Student: The target is a bacterial acylphosphatase: MTVRWLVRGRVQGVGFRYFVIRRAQAVGLAGWARNLPDGGVEVVARGTDDQLAALENALRVGPPRAEVTGVERQEVPDDPTLPKSFDIR
The starting nanobody, numbered sequentially along its chain, is: EVQLVESGGGLVQPGGSLRLSCAASGGTLSNDAVGWFRQAPGKEREFVAAIDAGDGSTAYADSVKGRFTISADNSKNTAYLQMNSLKPEDTAVYYCAKDGPGYPDDWGQGTLVTVSS

This is the structural model for those sequences.
């Protein structure tokens, strides 16, 4: 299953994407994270429901300097070209 | 505004070691996250390693785990990438970047690392 999250709040310039890759590596997820022009962070991951739920819980917390105000979840079509590891874009 | 300048690249034999530096100016690295990326000829830029200078937590790409170590020295306002057991596949231009507002669009010139006998 592939999921896209849109993370909102004070989430850029606070190490959020580096936080995401650390948490994704811990649970074994493939995907990527990037900053969006509107100030949010986009995260795309593929894995099991349990792995994806673990990452989503981490996204709602964020690193210490972040203030997450919302996490929007959307199931998206599987993309076989996703990397086998987790990247930052 | 903090500016980052990469240095320490060069030519090294396979199995050798090299330390890259990411020096900050116009501000301080403390409590900032810094990442290293690399781009080989004809390839996309890829993540290598990151450190949060505030809490010391790190992340590494699978391809460099156990060989590369990222660190930060807040007294020198510099992050380092220690590269050991270098392979020809590590040949690339290496860039450092802060996790600043927006996409990291202002990549510097980078520092070239060539691993060849």
């Amino acid at each position: 299953m592939t999921v896209r999250w849109l993370v909102r709040g004070r989430v850029q310039g606070v190490g959020f994407r580096y936080f995401v890759i650390r948490r994704a590596q811990a649970v074994g997820l493939a995907g990527w994270a990037r900053n969006l022009p509107d100030g949010g962070v986009e995260v795309v991951a593929r894995g099991t429901d349990d792995q994806l739920a673990a990452l989503e819980n981490a996204l709602r917390v964020g690193p210490p300097r972040a203030e997450v105000t919302g996490v929007e979840r959307q199931e998206v079509p599987d993309d076989p070209t996703l990397p086998k590891s987790f990247d930052i874009r | 505004e903090v500016q980052l300048v990469e240095s320490g690249g060069g030519l090294v034999q396979p199995g050798g070691s090299l330390r890259l530096s990411c020096a900050a100016s116009g501000g301080t690295l403390s409590n900032d996250a810094v990442g290293w990326f690399r781009q080989a000829p004809g390839k996309e830029r890829e993540f290598v390693a990151a450190i949060d200078a505030g809490d010391g937590s790190t992340a590494y790409a699978d391809s460099v785990k156990g060989r590369f170590t990222i660190s930060a020295d807040n007294s020198k306002n510099t992050a380092y990438l220690q590269m050991n057991s270098l392979k020809p596949e590590d040949t690339a231009v290496y860039y450092c970047a802060k996790d600043g507002p927006g996409y990291p669009d202002d990549w510097g010139q980078g520092t070239l690392v060539t691993v060849s006998s």

Tutor: All structures and binding outcomes here are predictions, untested by experiment.

Student: What happens to predicted affinity with G35S and G100N?

Tutor: It falls sharply. The binder's Gly35 and CDR3 Gly100 make backbone hydrogen bonds to target Tyr18 and Asn35, respectively. The variant has no reliable pose. Added side chains may crowd the interface, but neither change can be singled out.

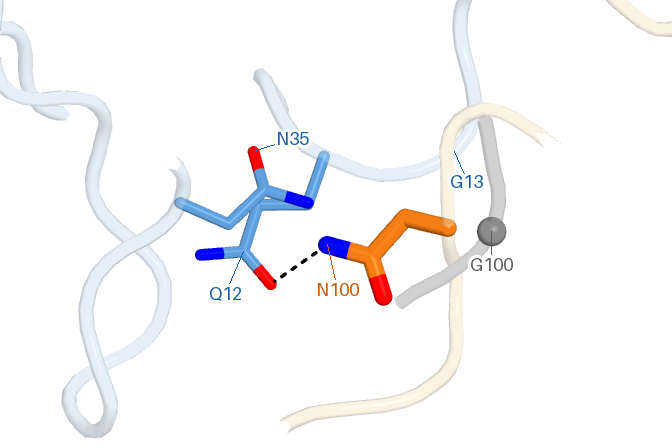
G100N near target Gln12, Gly13 and Asn35, with old side chains gray, new ones orange and target residues blue. Here and below, any dashes link polar atoms that lie close in one sampled model; only those that persist from model to model count as bonds in the text.

Student: How does S57F with Y103D stack up against the starting reference?

Tutor: Roughly level in predicted binding. In CDR2, Phe57 extends serine's contact with target Arg22 to Ile21 and Gln25, while Asp103 gives up tyrosine's packing against target Arg89. The pose shifts, and gains may offset losses.

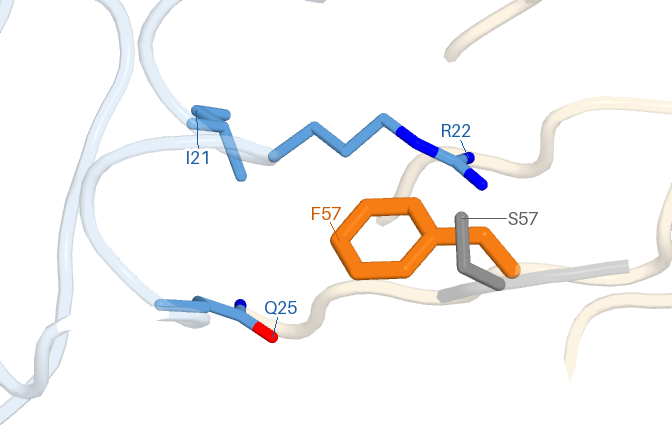
S57F beside target Ile21, Arg22 and Gln25, with the old binder overlaid on the new pose.

Student: Do A33D and V34M help or harm?

Tutor: Neither, by prediction. CDR1 Asp33 keeps alanine's contact with target Tyr18 and adds a salt bridge to Arg22, but CDR3 loses its hydrogen bonds to target Asn35. Met34, like valine, only grazes Tyr18.

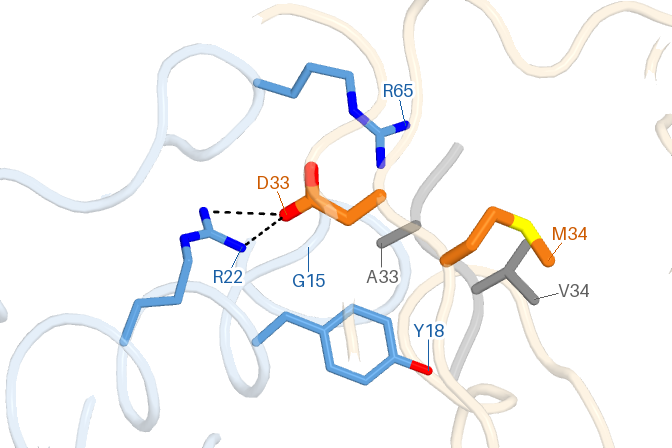
A33D and V34M with target Gly15, Tyr18, Arg22 and Arg65.

Student: Do A53L and G100F reduce affinity?

Tutor: Yes, predicted affinity decreases, and no dependable pose emerges. The binder's Ala53 has no stable contact to lose, whereas Gly100 bonds to target Asn35, so I suspect phenylalanine is too bulky there.

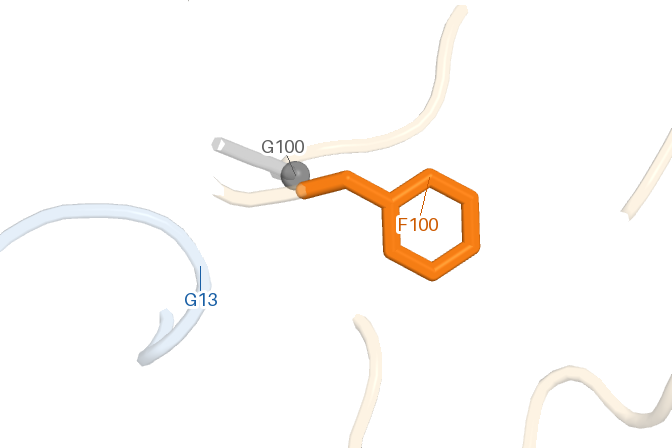
G100F near target Gly13.

Student: Describe the effect of D32Y and A33V.

Tutor: Predicted affinity rises, making this the reference. Tyr32 gives up aspartate's salt bridge to target Arg65, while Val33 keeps alanine's packing against Tyr18. Valine's larger hydrophobic surface may suit that ring, though the changes aren't separated.

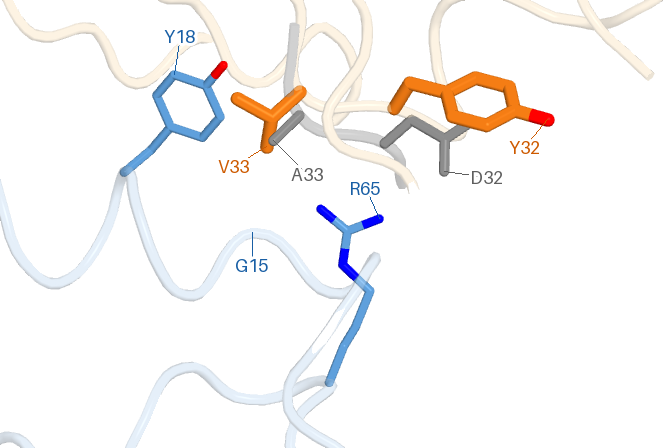
A33V and D32Y with target Gly15, Tyr18 and Arg65.

Student: Where do S57T and G100S stand against that reference?

Tutor: Ahead in predicted binding, so both carry forward. Thr57 packs against target Arg22 where serine hydrogen-bonded, and Ser100 preserves the backbone bond to Asn35. Added framework contacts, Phe47 with target Ile88 and Lys65 with target Gln25, may contribute.

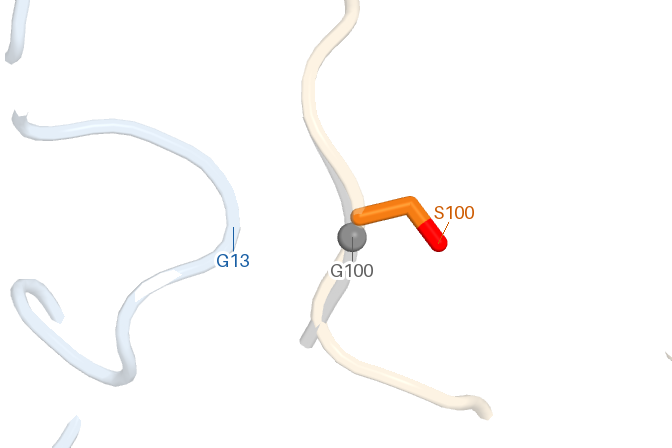
G100S near target Gly13.

Student: Tell me plainly whether A50L and T57D help or harm.

Tutor: They harm predicted binding badly. CDR2 Leu50 reaches beyond target Tyr18 to Ile21 and Arg22, and Asp57 adds a salt bridge to Arg22. But the binder's Phe47 leaves target Tyr18 and Ile88, and its Asp52 loses a salt bridge to Arg65. Leucine may displace better contacts than it makes.

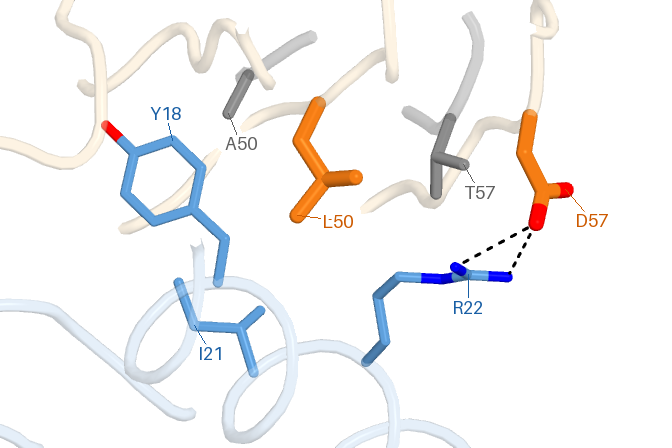
A50L and T57D with target Tyr18, Ile21 and Arg22.

Student: Is affinity lower with V33I and G35R?

Tutor: Yes, much lower by prediction, with no trustworthy pose. The binder's Val33 sits against target Gly15 and Tyr18, and its Gly35 skirts the same ring. Arginine probably cannot fit, although isoleucine may contribute too.

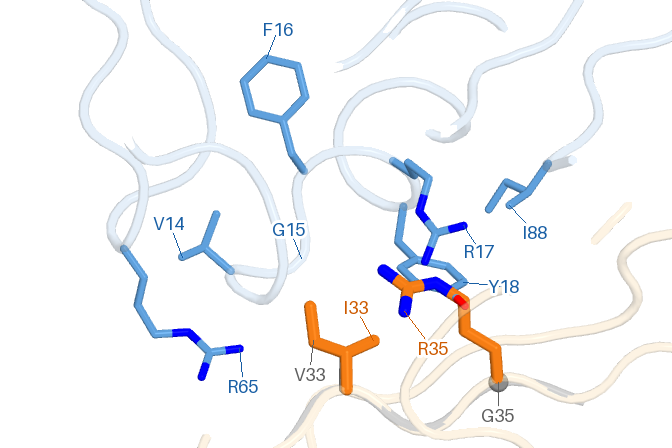
V33I and G35R overlaid on the earlier design's pose, near target Val14 through Tyr18, Arg65 and Ile88.

Student: What do D99E and Y103F do to predicted affinity?

Tutor: It falls. CDR3 Glu99 keeps aspartate's salt bridge to target Arg17 and its bond to the Gly15 backbone, but loses the bond to Val14. Phe103 retains target Pro37 while losing tyrosine's Arg34 hydrogen bond and Asn35 packing. Glutamate may be too long for this loop.

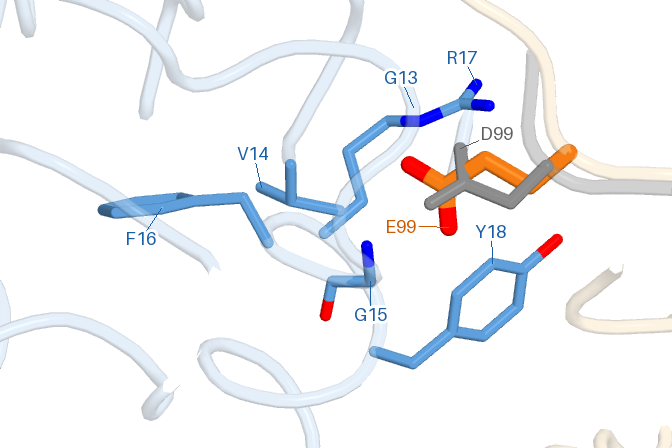
D99E beside target Gly13 through Tyr18.

Student: How do D99H and Y103R compare with the reference?

Tutor: Far behind in predicted binding, without a credible pose. Histidine removes the carboxylate that engages target Arg17 and the nearby backbone. Arginine replaces a tyrosine bonded to target Arg34, possibly adding charge repulsion.

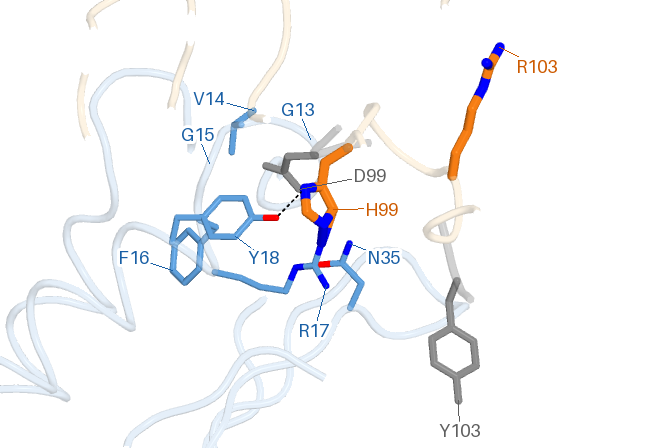
D99H and Y103R with target Gly13 through Tyr18 and Asn35.

Student: Are N31Q and G35T a help or a harm?

Tutor: A large predicted harm. CDR1 Gln31 retains the backbone bond to target Arg65. Thr35 packs against and hydrogen-bonds to target Tyr18, which glycine only brushes, but the binder's Phe37 loses that ring. A side chain at 35 may obstruct Tyr18's seating.

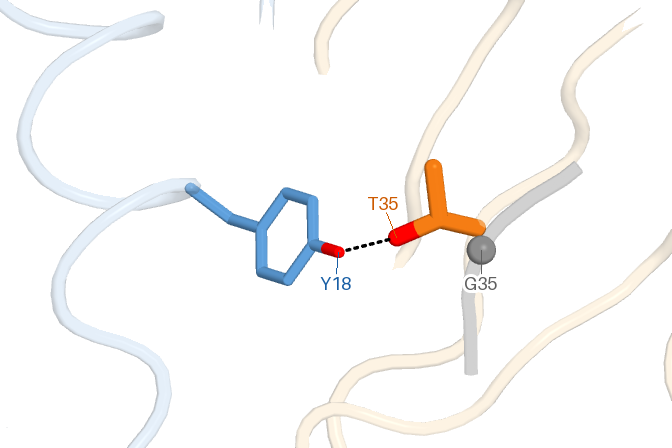
G35T beside target Tyr18.

Student: Do Y32G, D52G, A59T and Y103G together reduce affinity?

Tutor: No, predicted affinity increases, and this becomes the reference. Gly32 remains marginal to target Arg65, Gly52 forfeits its salt bridge, and Thr59 packs against Arg22 as alanine did. Gly103 trades tyrosine's contacts for a backbone bond to target Asn35. The pose shifts, bringing binder Val33, Phe37 and Glu44 against target Val14, Ile21 and Pro83, respectively. Less bulk may permit this, but no single change earns the credit.

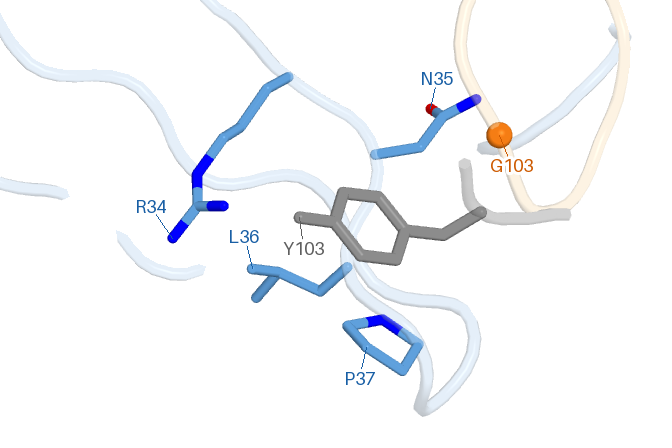
Y103G beside target Arg34, Asn35, Leu36 and Pro37.

Student: Describe what follows from T59A and G102D.

Tutor: Predicted affinity drops steeply. Ala59 still meets target Arg22, but CDR3 Asp102 loses glycine's backbone bond to Gln12. The pose moves, shedding those new Val14, Ile21 and Pro83 contacts. The loop may need glycine's flexibility.

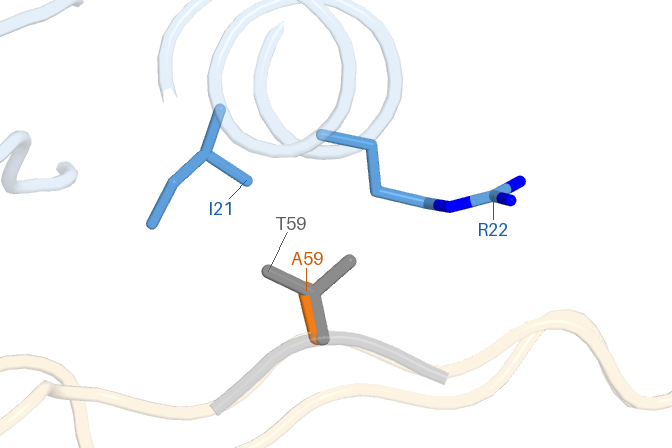
T59A near target Ile21 and Arg22, with the old binder overlaid on the new pose.

Student: How does the variant with G32R and D99F stack up?

Tutor: Its predicted binding is far behind, and its pose is unresolved. Phe99 cannot reproduce aspartate's bonds to target Arg17 and the Val14 and Gly15 backbone. Arg32 also introduces positive charge where glycine lies near target Arg65.

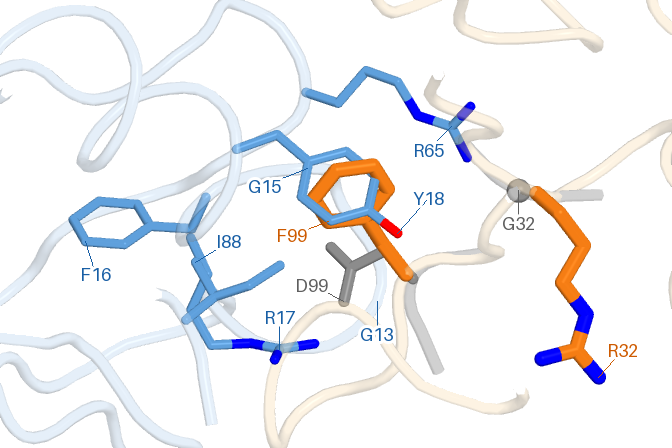
D99F and G32R overlaid on the earlier design's pose, with target residues including Gly15, Arg17, Tyr18 and Arg65.

Student: Plainly, do G52D and A53L help or harm?

Tutor: They help predicted binding, giving a new reference. Asp52 restores the salt bridge to target Arg65, which binder Asn31 and Asp55 now also contact. Leu53, like alanine, makes no lasting contact, so charge pairing is the likelier explanation.

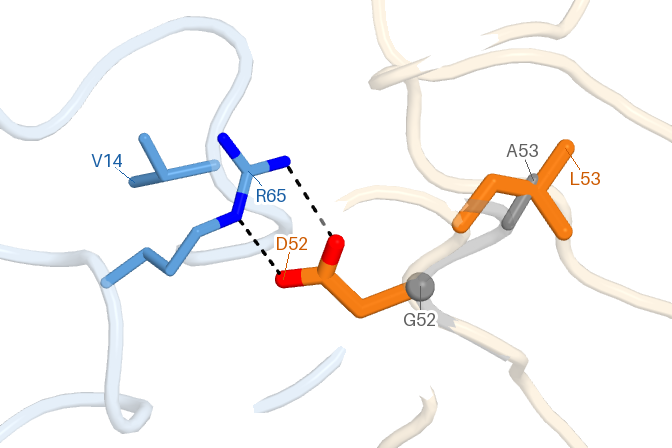
G52D and A53L with target Val14 and Arg65.

Student: Do V33A and G103Y weaken binding?

Tutor: Yes, greatly, the predictions say. Ala33 keeps target Tyr18 but loses valine's packing against Val14 and Gly15. Tyr103 loses the backbone bond to target Asn35, and binder Glu44 releases target Lys84 and Ser85. Both reversions seem ill suited to the shifted pose.

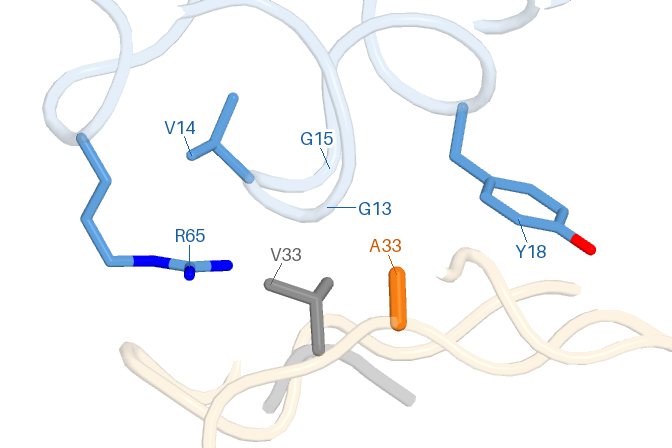
V33A with target Gly13, Val14, Gly15, Tyr18 and Arg65.

Student: How does predicted affinity respond to G32Y and S100N?

Tutor: It holds steady, so the reference stays. Tyr32 loses only glycine's glancing contact with target Arg65, and Asn100 keeps the backbone bond to Asn35. Asparagine's acceptability here suggests G35S was the trouble in their earlier pairing.

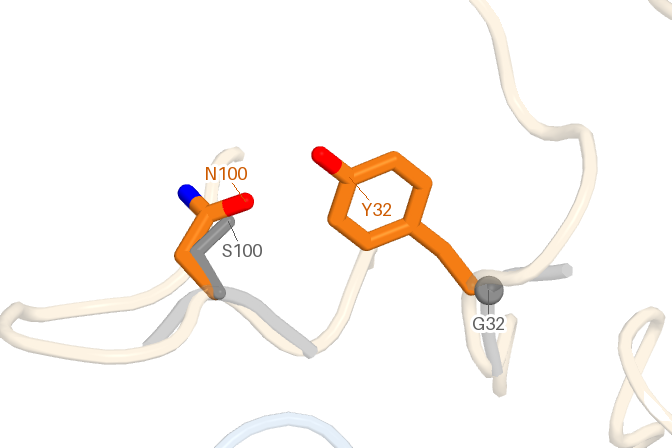
S100N and G32Y, with no target residue close enough to draw.

Student: Where does V33P with G102A stand against the reference?

Tutor: Far behind in predicted binding. Pro33 retains target Tyr18 but loses Val14 and Gly15, while Ala102 loses the backbone bond to Gln12. The pose shifts, perhaps because both changes restrict their loops.

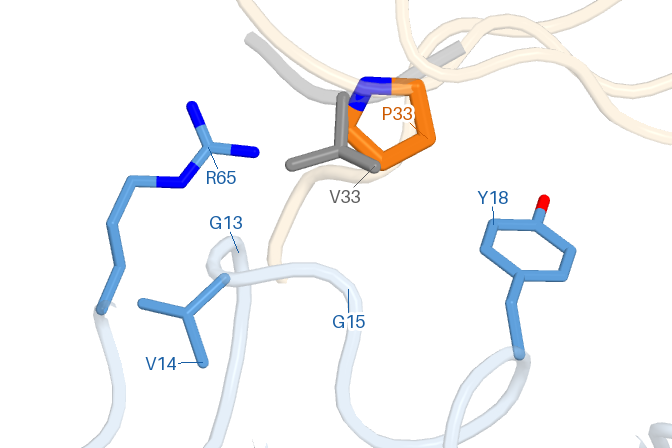
V33P with target Gly13, Val14, Gly15, Tyr18 and Arg65.

Student: Which design is best overall?

Tutor: The reference established by G52D and A53L. It carries D32G, A33V, A53L, S57T, A59T, G100S and Y103G, with Asp52 restored. Its interface is confidently modelled, and its predicted binding far exceeds the start's.

Its sequence is: EVQLVESGGGLVQPGGSLRLSCAASGGTLSNGVVGWFRQAPGKEREFVAAIDLGDGTTTYADSVKGRFTISADNSKNTAYLQMNSLKPEDTAVYYCAKDSPGGPDDWGQGTLVTVSS

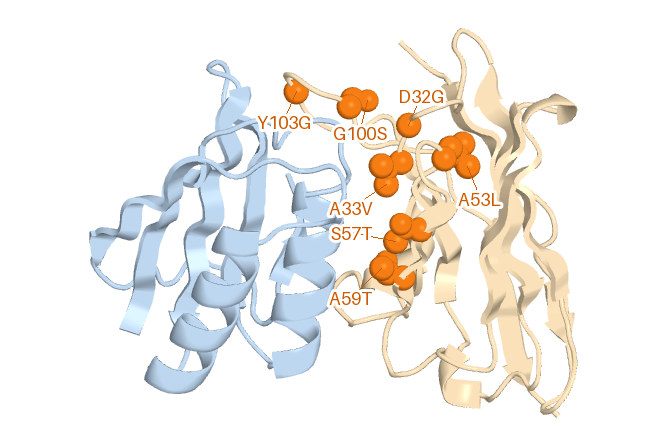
The final complex, target pale blue and binder pale orange, with side chains that differ from the start as orange spheres.

Student: What does this target want from a binder?

Tutor: The predictions favor hydrophobic packing around target Tyr18 and Ile21, supplied by binder Val33, Phe37, Phe47 and a small Ala50, with Gly35 leaving room. They favor short acidic side chains: binder Asp99 against target Arg17 and the Val14 and Gly15 backbone, Asp105 against Arg17, and Asp52 against Arg65. In CDR3, serine or asparagine at 100 and glycines at 102 and 103 suit backbone bonding to target Gln12 and Asn35. Framework Glu44 and Arg45 engage the target's C-terminal stretch, while binder position 32 accepts glycine or tyrosine.

Since changes always come in combination, blame is inferred, but the predictions argue against replacing Gly35, Asp99 or Gly102, or enlarging Ala50. Neither variant designated by an acid at 33 or 57 improves predicted binding despite its salt bridge to target Arg22, so avoid adding contacts at the expense of the surrounding fit.